The target, a transglycosylase from Alphaproteobacteria or possibly one domain of it: MGKVLAACIFMAAQTYGLPPAVLLGIYQIEAGRVGQEVGPNRNGSYDLGPMQINTIWVPELAAQWGVSAGTARHWLRDDPCTNVGVAAWILRTHLDETNDLSRAIAQYHSRTPHIGNGYKYRVIASMKKHGLVKTTR

The starting binder, a nanobody: QVQLVESGGGLVQAGGSLRLSCAASGSVSGVLIMGWYRQAPGKQRELVAAITSSGLTNYADSVKGRFTISRDNAKNTVYLQMNSLKPGDTAVYYCNLRQLSGSSKYNYWGQGTQVTVSS

Folding the sequences together gives this model.
């Protein structure tokens, strides 16, 4: 992981009041690169950048940022701090909804419980494997 | 609360240059996109330039090659270097900051600074 991307993760964690280890764990599971597009998914969407942010978010981000959908998509894919910050913002949104970080991690990936829980366990396992947390859950 | 303070506007002859500055203070957090918009009399406010924290930029076609946006993240300050100014660039220029914070989306505007380009 490059110095720029690591700095983005720590800043996003501080900004959104999230444990940095969780964002690092998500990054390790998503395994994306700056500039990467993966897809198309079944619904025609793509997953963008280091945190693999789905393009379903592009219309809302474009409206919020006051730029075209094309520019918002470009920034989300190619700007490491924008990509990581949006991932953190999405996770914070789920945390505010659930008041439970474990459920928020699951919901970050899917609101369908068995799919989201599978993702959560992979994130937690990755965090433990890389020494990002104590070995308790 | 975020406060935006613009400076650097004024009267300049066509072909001249100006540098606008905008400092953001207060609770600046989240994913930050900073930029400049302008509004000429009788027209709608339009994007001039925007910049991400890592330096990716977006420019209106009418200013590409003449204007350069930059930012200093340590100071939460955005700059607009305006070269080769034309009378059509005459407008009030507004600093803008957009951020995602918690479950909220915020859009802040400065009070604006007048740029007048005389022929």
């Amino acid at each position: 992981m490059g110095k720029v991307l690591a700095a983005c993760i720590f800043m996003a964690a501080q900004t959104y009041g999230l444990p940095p280890a969780v964002l690092l764990g998500i990054y390790q599971i998503e395994a994306g690169r700056v500039g990467q597009e993966v897809g198309p998914n079944r619904n025609g969407s793509y997953d963008l950048g280091p945190m693999q942010i789905n393009t379903i978010w592009v219309p809302e981000l474009a409206a919020q940022w006051g730029v075209s959908a094309g520019t918002a998509r470009h920034w989300l894919r190619d700007d490491p701090c924008t990509n990581v910050g949006v991932a953190a913002w999405i996770l914070r949104t789920h945390l505010d909804e659930t008041n439970d970080l474990s459920r928020a991690i699951a919901q970050y990936h899917s609101r369908t419980p068995h799919i989201g829980n599978g993702y959560k366990y992979r994130v937690i396992a990755s965090m433990k494997k890389h020494g990002l947390v104590k070995t308790t859950r | 609360q975020v406060q935006l303070v613009e400076s650097g506007g004024g009267l300049v002859q066509a072909g001249g240059s100006l540098r606008l500055s905008c400092a953001a203070s207060g609770s600046v957090s989240g994913v930050l996109i900073m930029g400049w918009y302008r509004q000429a009399p009788g027209k709608q406010r339009e994007l001039v330039a925007a910049i991400t924290s890592s330096g990716l930029t977006n420019y209106a076609d009418s200013v590409k090659g003449r204007f350069t946006i930059s930012r200093d993240n340590a100071k939460n300050t955005v700059y607009l270097q305006m070269n080769s100014l034309k009378p059509g660039d005459t407008a009030v220029y507004y600093c803008n900051l957009r951020q995602l914070s918690g479950s909220s989306k915020y859009n802040y505007w400065g009070q604006g600074t007048q740029v007048t380009v005389s022929s």

The site is mostly helical. Target W65 and W75 offer broad aromatic surfaces, with D79 in a loop nearby, while Y16, Q64 and W89 face the binder's CDR3 loop. Numbering runs sequentially along each chain, without an antibody scheme.

All structures and outcomes here come from computation, and no affinity has been measured. Each candidate is made from, and compared with, the parent sequence, meaning the best design so far. Edits always refer to binder residues.

What does S54L do in CDR2?

It brings a large predicted loss and is not kept. Binder S54 hydrogen-bonds to target D79, and with leucine the complex cannot be modelled reliably. Leucine has no hydroxyl to offer, so the likely cost is a bulky, greasy group beside a carboxylate that has lost a partner.

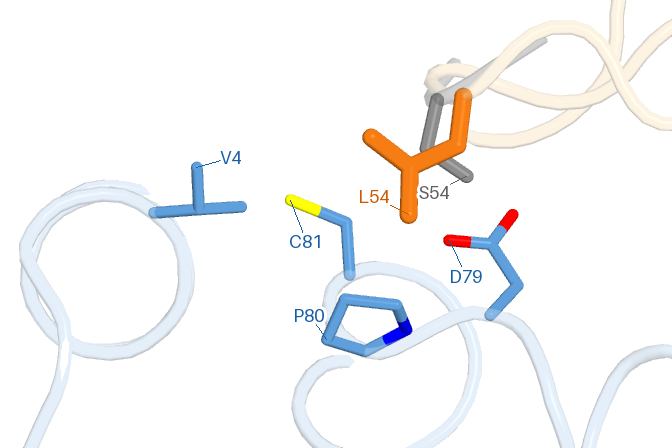
Binder edit S54L beside target D79, P80 and C81, with the old side chain gray, the new one orange and target residues blue, as in all the close-ups. Dashes in these pictures mark polar contacts in a single prediction; the text follows the consensus of the predictions, so the two can differ.

How does L56I, also in CDR2, fare?

Predicted affinity is lower, so leucine stays. Binder L56 rests against target W75, D78 and D79, whereas the isoleucine version has no dependable placement. These side chains are isomers, but isoleucine branches closer to the backbone, which may suit this surface less well.

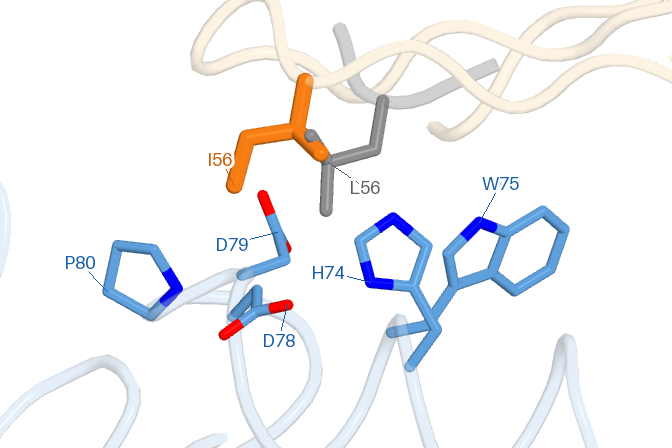
Binder edit L56I near target W75, D78 and D79.

What happens with T52Y in the same loop?

The predicted effect is strongly negative, and the edit is dropped. Binder T52 touches target W75 and D79 and hydrogen-bonds to the latter. Tyrosine's contacts are unknown because the docking is uncertain, but its ring is probably too large for the space.

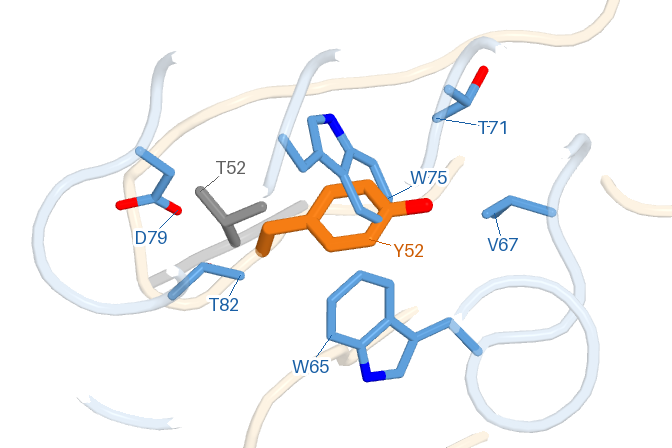
Binder edit T52Y, laid onto the earlier design's pose, near target W65, W75 and D79.

And N58Y, at the end of CDR2?

This is predicted to be damaging and is discarded. Binder N58 hydrogen-bonds to target T71 and lies against both T71 and W75, while tyrosine keeps only the packing with T71. In CDR3, L100 trades target W89 for G85, and the G102 backbone bonds to target Q64. These additions apparently do not repay what is lost.

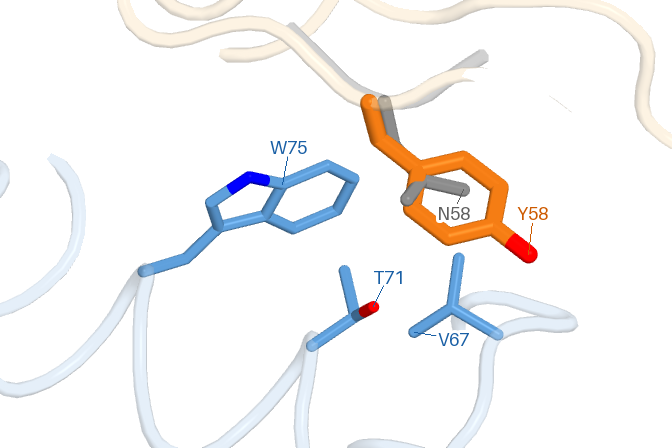
Binder edit N58Y near target V67, T71 and W75.

What comes of S101F in CDR3?

It is predicted to be tolerated, without an advantage, so the parent sequence stands. Serine only grazes target Y16 and W89, whereas phenylalanine settles against both and against G85. Binder V31 also reaches target C81, and binder L100 gains contact with target T82 and a backbone hydrogen bond to W65, but leaves W89. The ring may largely be taking over its neighbour's job.

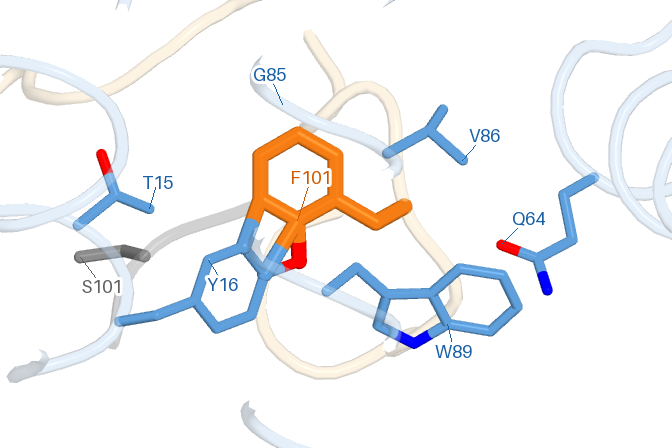
Binder edit S101F, with the old binder laid onto the new pose, near target Y16, G85 and W89.

What is the effect of I33F in CDR1?

The result is a predicted loss, and isoleucine is retained. Binder I33 fits against target W65 and W75, and phenylalanine yields no trustworthy arrangement of the complex. Aromatic rings often pair well with tryptophan, but this spot may favor a more compact hydrophobic group.

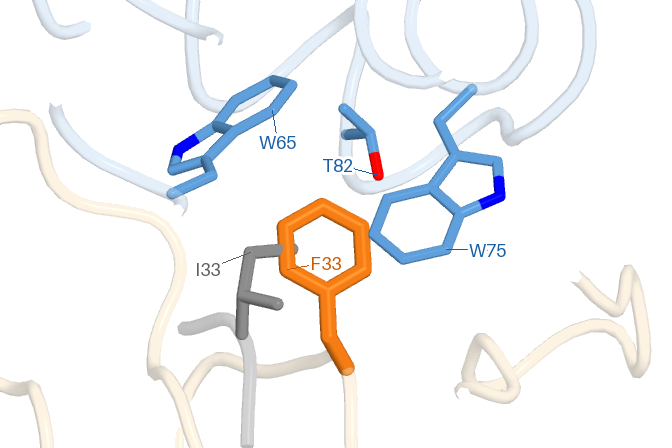
Binder edit I33F near target W65, W75 and T82.

How do V31Q in CDR1, L56H in CDR2 and K105T in CDR3 work together?

Predicted affinity is about the same, and none is carried forward. Binder H56 keeps leucine's contacts with target W75 and D79, loses D78 and adds a hydrogen bond to D79. Binder T105 bonds to target Q64, where lysine only skimmed W89. Binder Q31 brushes target T15, where valine had no steady partner. New hydrogen bonds need not bring a gain, perhaps because polar groups give up water to form them.

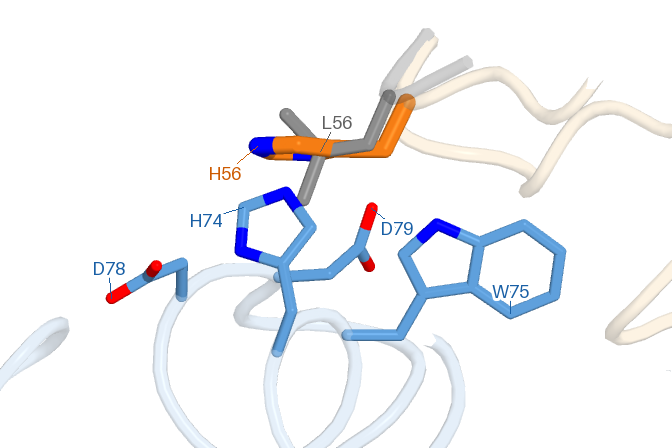
Binder edit L56H near target W75, D78 and D79.

What about I33T in CDR1 with S101R and S103G in CDR3?

The set is predicted to be severely damaging and is abandoned. In the parent sequence, I33 lies against target W65 and W75, S101 is at the edge of target Y16 and W89, and S103 just reaches target D96. No credible pose emerges for the candidate. A smaller, more polar residue against the tryptophans is a plausible cause, but the edits cannot be separated.

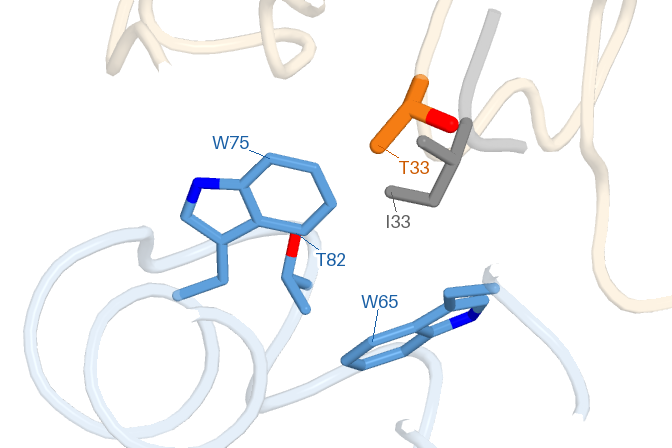
Binder edit I33T near target W65, W75 and T82.

Where do G30S and V31P in CDR1, plus N58S, lead?

The predicted effect is neutral, leaving the parent sequence in place. Binder S30 meets target M11, where glycine only glanced off T15, and position 31 still has no lasting contact. Binder S58 holds on to target W75 but loses T71, hydrogen bond included. That bond thus seems dispensable here, though the other edits could be compensating.

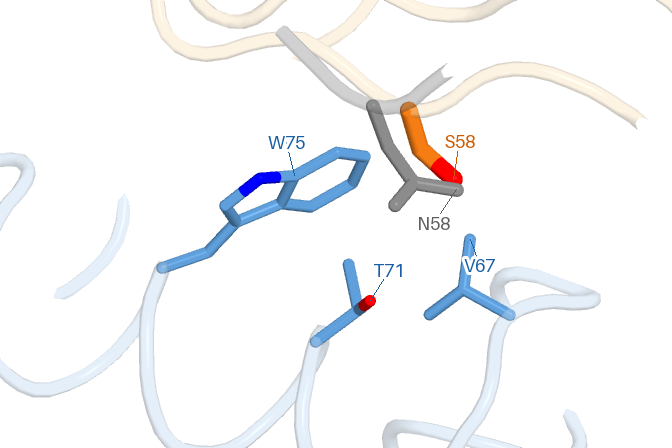
Binder edit N58S near target V67, T71 and W75.

What follows from N58D together with S104K and K105P in CDR3?

Predicted affinity is higher, and this candidate becomes the parent sequence. Binder D58 preserves asparagine's hydrogen bond to target T71 and its packing with T71 and W75. Position 104 has no steady contact before or after. Binder P105 sits against target Q64, replacing lysine's faint touch on W89. Proline may steady the loop, and aspartate may accept the hydrogen bond more strongly, but no single edit can be credited.

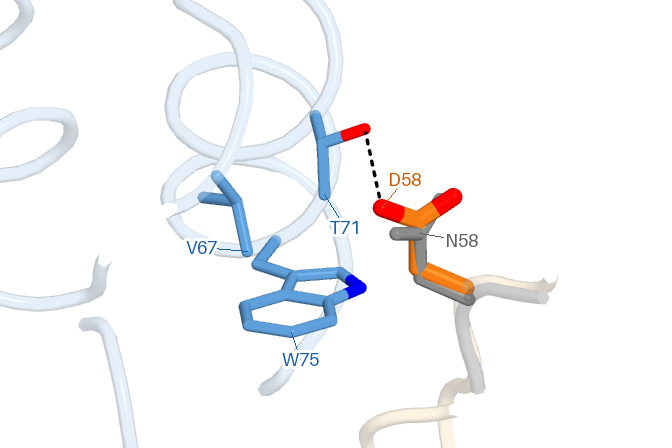
Binder edit N58D near target V67, T71 and W75.

How does that new parent sequence respond to P105L?

There is a large predicted loss, so proline remains. Binder P105 leans on target Q64, and the leucine candidate cannot be placed with any certainty. Leucine may fit poorly or let the loop change shape. Earlier designs are modelled in place with lysine or threonine here, so proline is not a general requirement.

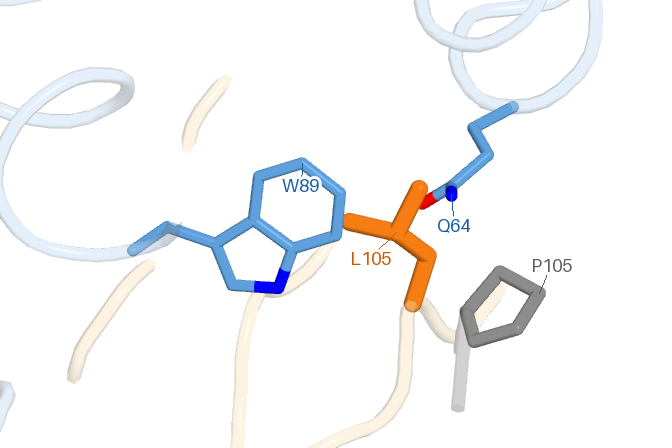
Binder edit P105L, laid onto the earlier design's pose, near target Q64 and W89.

What does L32N do in CDR1?

It is predicted to be advantageous and joins the parent sequence. Neither leucine nor asparagine has a steady contact with the target, and the only contact change is that binder L100 leaves target W65. The contacts do not explain the gain, though an effect on the shape of CDR1 is possible.

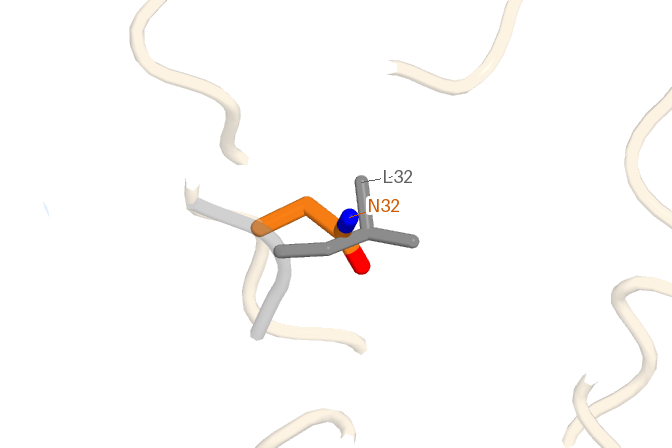
Binder edit L32N, with no target residue close enough to be drawn.

What is the outcome of S101A in CDR3?

The predicted effect is positive, and alanine is carried forward. In this parent sequence, serine makes no consistent contact with the target, and alanine makes none either. The edit removes just a hydroxyl, and any benefit is presumably indirect, perhaps through the loop's conformation.

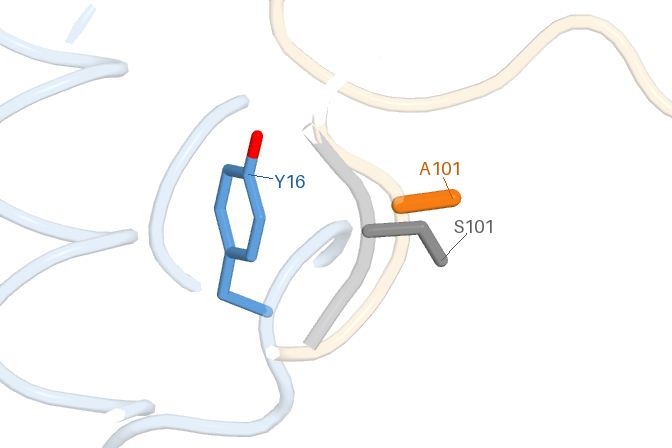
Binder edit S101A near target Y16.

How does S103R, further along CDR3, turn out?

Predicted affinity is much lower, so serine stays. Binder S103 by now nestles against target T93 and D96 and hydrogen-bonds to D96. Arginine replaces these contacts with a salt bridge to D96, while binder L100 regains target W65. The charges match, but an exposed salt bridge on a long, flexible side chain may be worth less than serine's close fit.

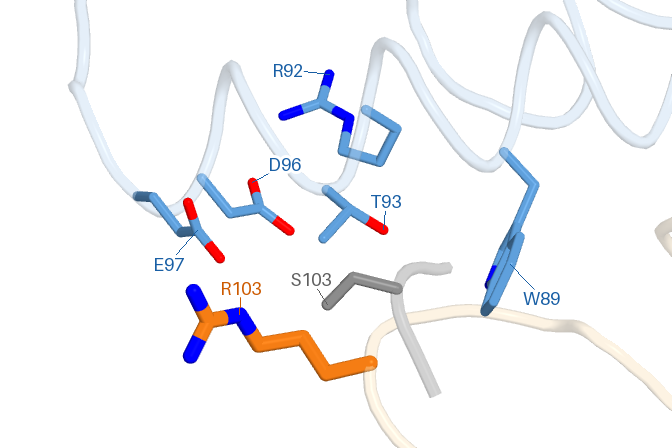
Binder edit S103R near target W89, T93 and D96.

Back in CDR2, what does T52I do?

It is predicted to be tolerated, but brings no gain and is not adopted. Threonine touches target W75 and hydrogen-bonds to D79, while isoleucine lies against both without the bond. Binder V31 also loses contact with target V86. Set beside the tyrosine result, this suggests that a compact, branched shape matters more at position 52 than the hydroxyl.

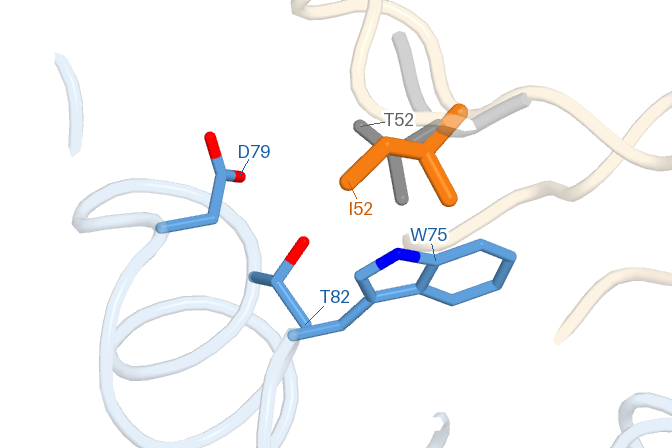
Binder edit T52I near target W75, D79 and T82.

And S53G, next door?

Predicted affinity is essentially unchanged, and the parent sequence keeps its serine. Neither residue engages the target steadily. Although it sits between binder T52 and S54, which both bond to target D79, this side chain appears to contribute little.

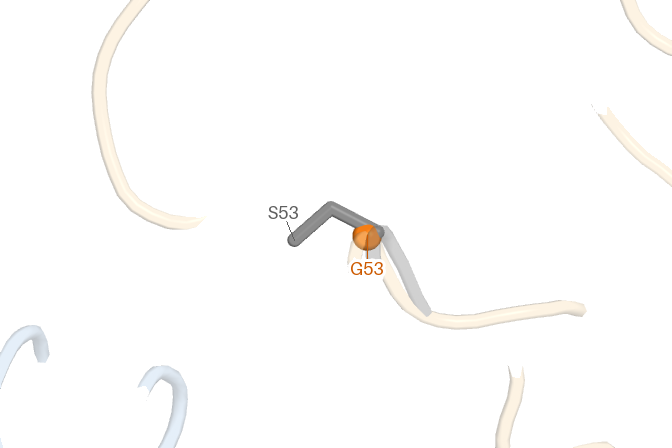
Binder edit S53G, with no target residue close enough to be drawn.

What results from G30F in CDR1 with G102F and P105G in CDR3?

Together they give a large predicted loss and are set aside. Binder F30 spreads over target C8, M11, A12, T15 and C81, where glycine only grazed T15 and Y16. Binder F102 meets target Y16 and R92 but lacks glycine's backbone hydrogen bond to W89, and binder G105 scarcely reaches target Q64, proline's partner. Binder L100 picks up Q64, yet binder V31 loses target W65, V86 and its backbone bond to Y16. The rings seem to add contact at the expense of the existing fit, though blame cannot be assigned to one edit.

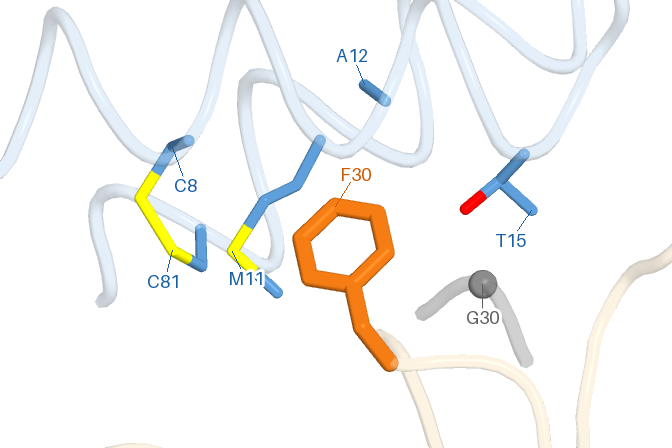
Binder edit G30F, with the old binder laid onto the new pose, near target C8, M11, A12, T15 and C81.

How do I33M, D58N and G102N fare across the three loops?

They are predicted to be highly damaging, and none is kept. Binder M33 still meets target W65 and W75, as isoleucine does, but the whole binder shifts. Binder N58 retains target W75 and loses T71, and binder N102 only skims target W89, without glycine's backbone bond. Binder V31 also parts from target V86, and binder S103 from target D96. Asparagine at 58 bonds to T71 in the starting design, so that loss may follow from the shift, whose cause is not isolated.

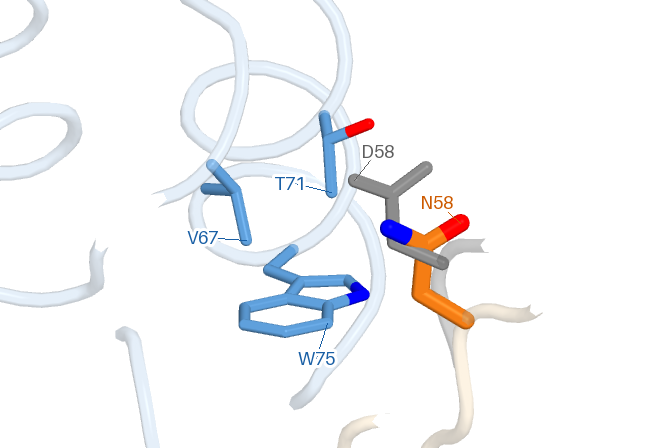
Binder edit D58N near target V67, T71 and W75.

The best design overall carries L32N, N58D, S101A, S104K and K105P. Its interface is modelled with confidence, and its predicted affinity is much higher than at the start.

The final sequence: QVQLVESGGGLVQAGGSLRLSCAASGSVSGVNIMGWYRQAPGKQRELVAAITSSGLTDYADSVKGRFTISRDNAKNTVYLQMNSLKPGDTAVYYCNLRQLAGSKPYNYWGQGTQVTVSS

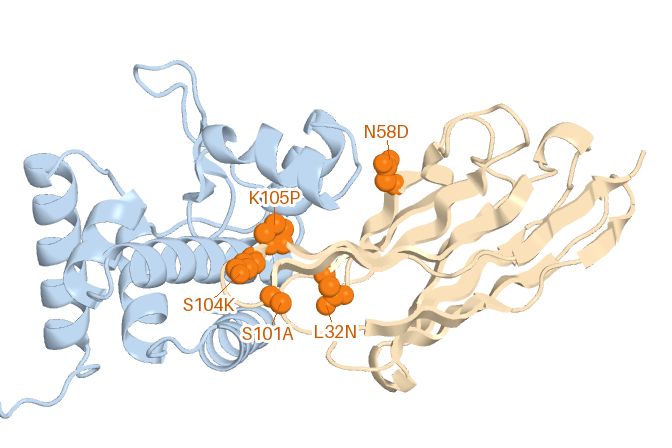
The whole final complex, with the target pale blue, the binder pale orange and side chains that differ from the start as orange spheres.

What does this target want from a binder?

The predictions favor compact hydrophobic side chains on its tryptophans, with binder I33 against target W65 and W75, and binder L56 against W75. Around target D79 they favor a small hydrogen-bonding residue at binder position 54 and threonine or isoleucine at 52. Aspartate suits position 58, beside target T71, although its own contribution is not isolated.

In CDR3, the favored arrangement has binder L100 and the G102 backbone at target W89, a short polar S103 at target D96, and P105 against target Q64. The backbones of binder V31 and L100 bond to target Y16, while binder R98 reaches the backbone of target Q64 and W65, and framework Y37 that of target G66. Binder N32 and A101 are favored despite having no steady contact.

The predictions argue against aromatic rings at binder positions 33, 52 and 58, leucine at 54 or 105, isoleucine at 56 and arginine at 103. Both candidates that replace G102 also show large predicted losses, though each carries other edits. On this surface, preserving a close fit is generally predicted to serve better than adding bulk.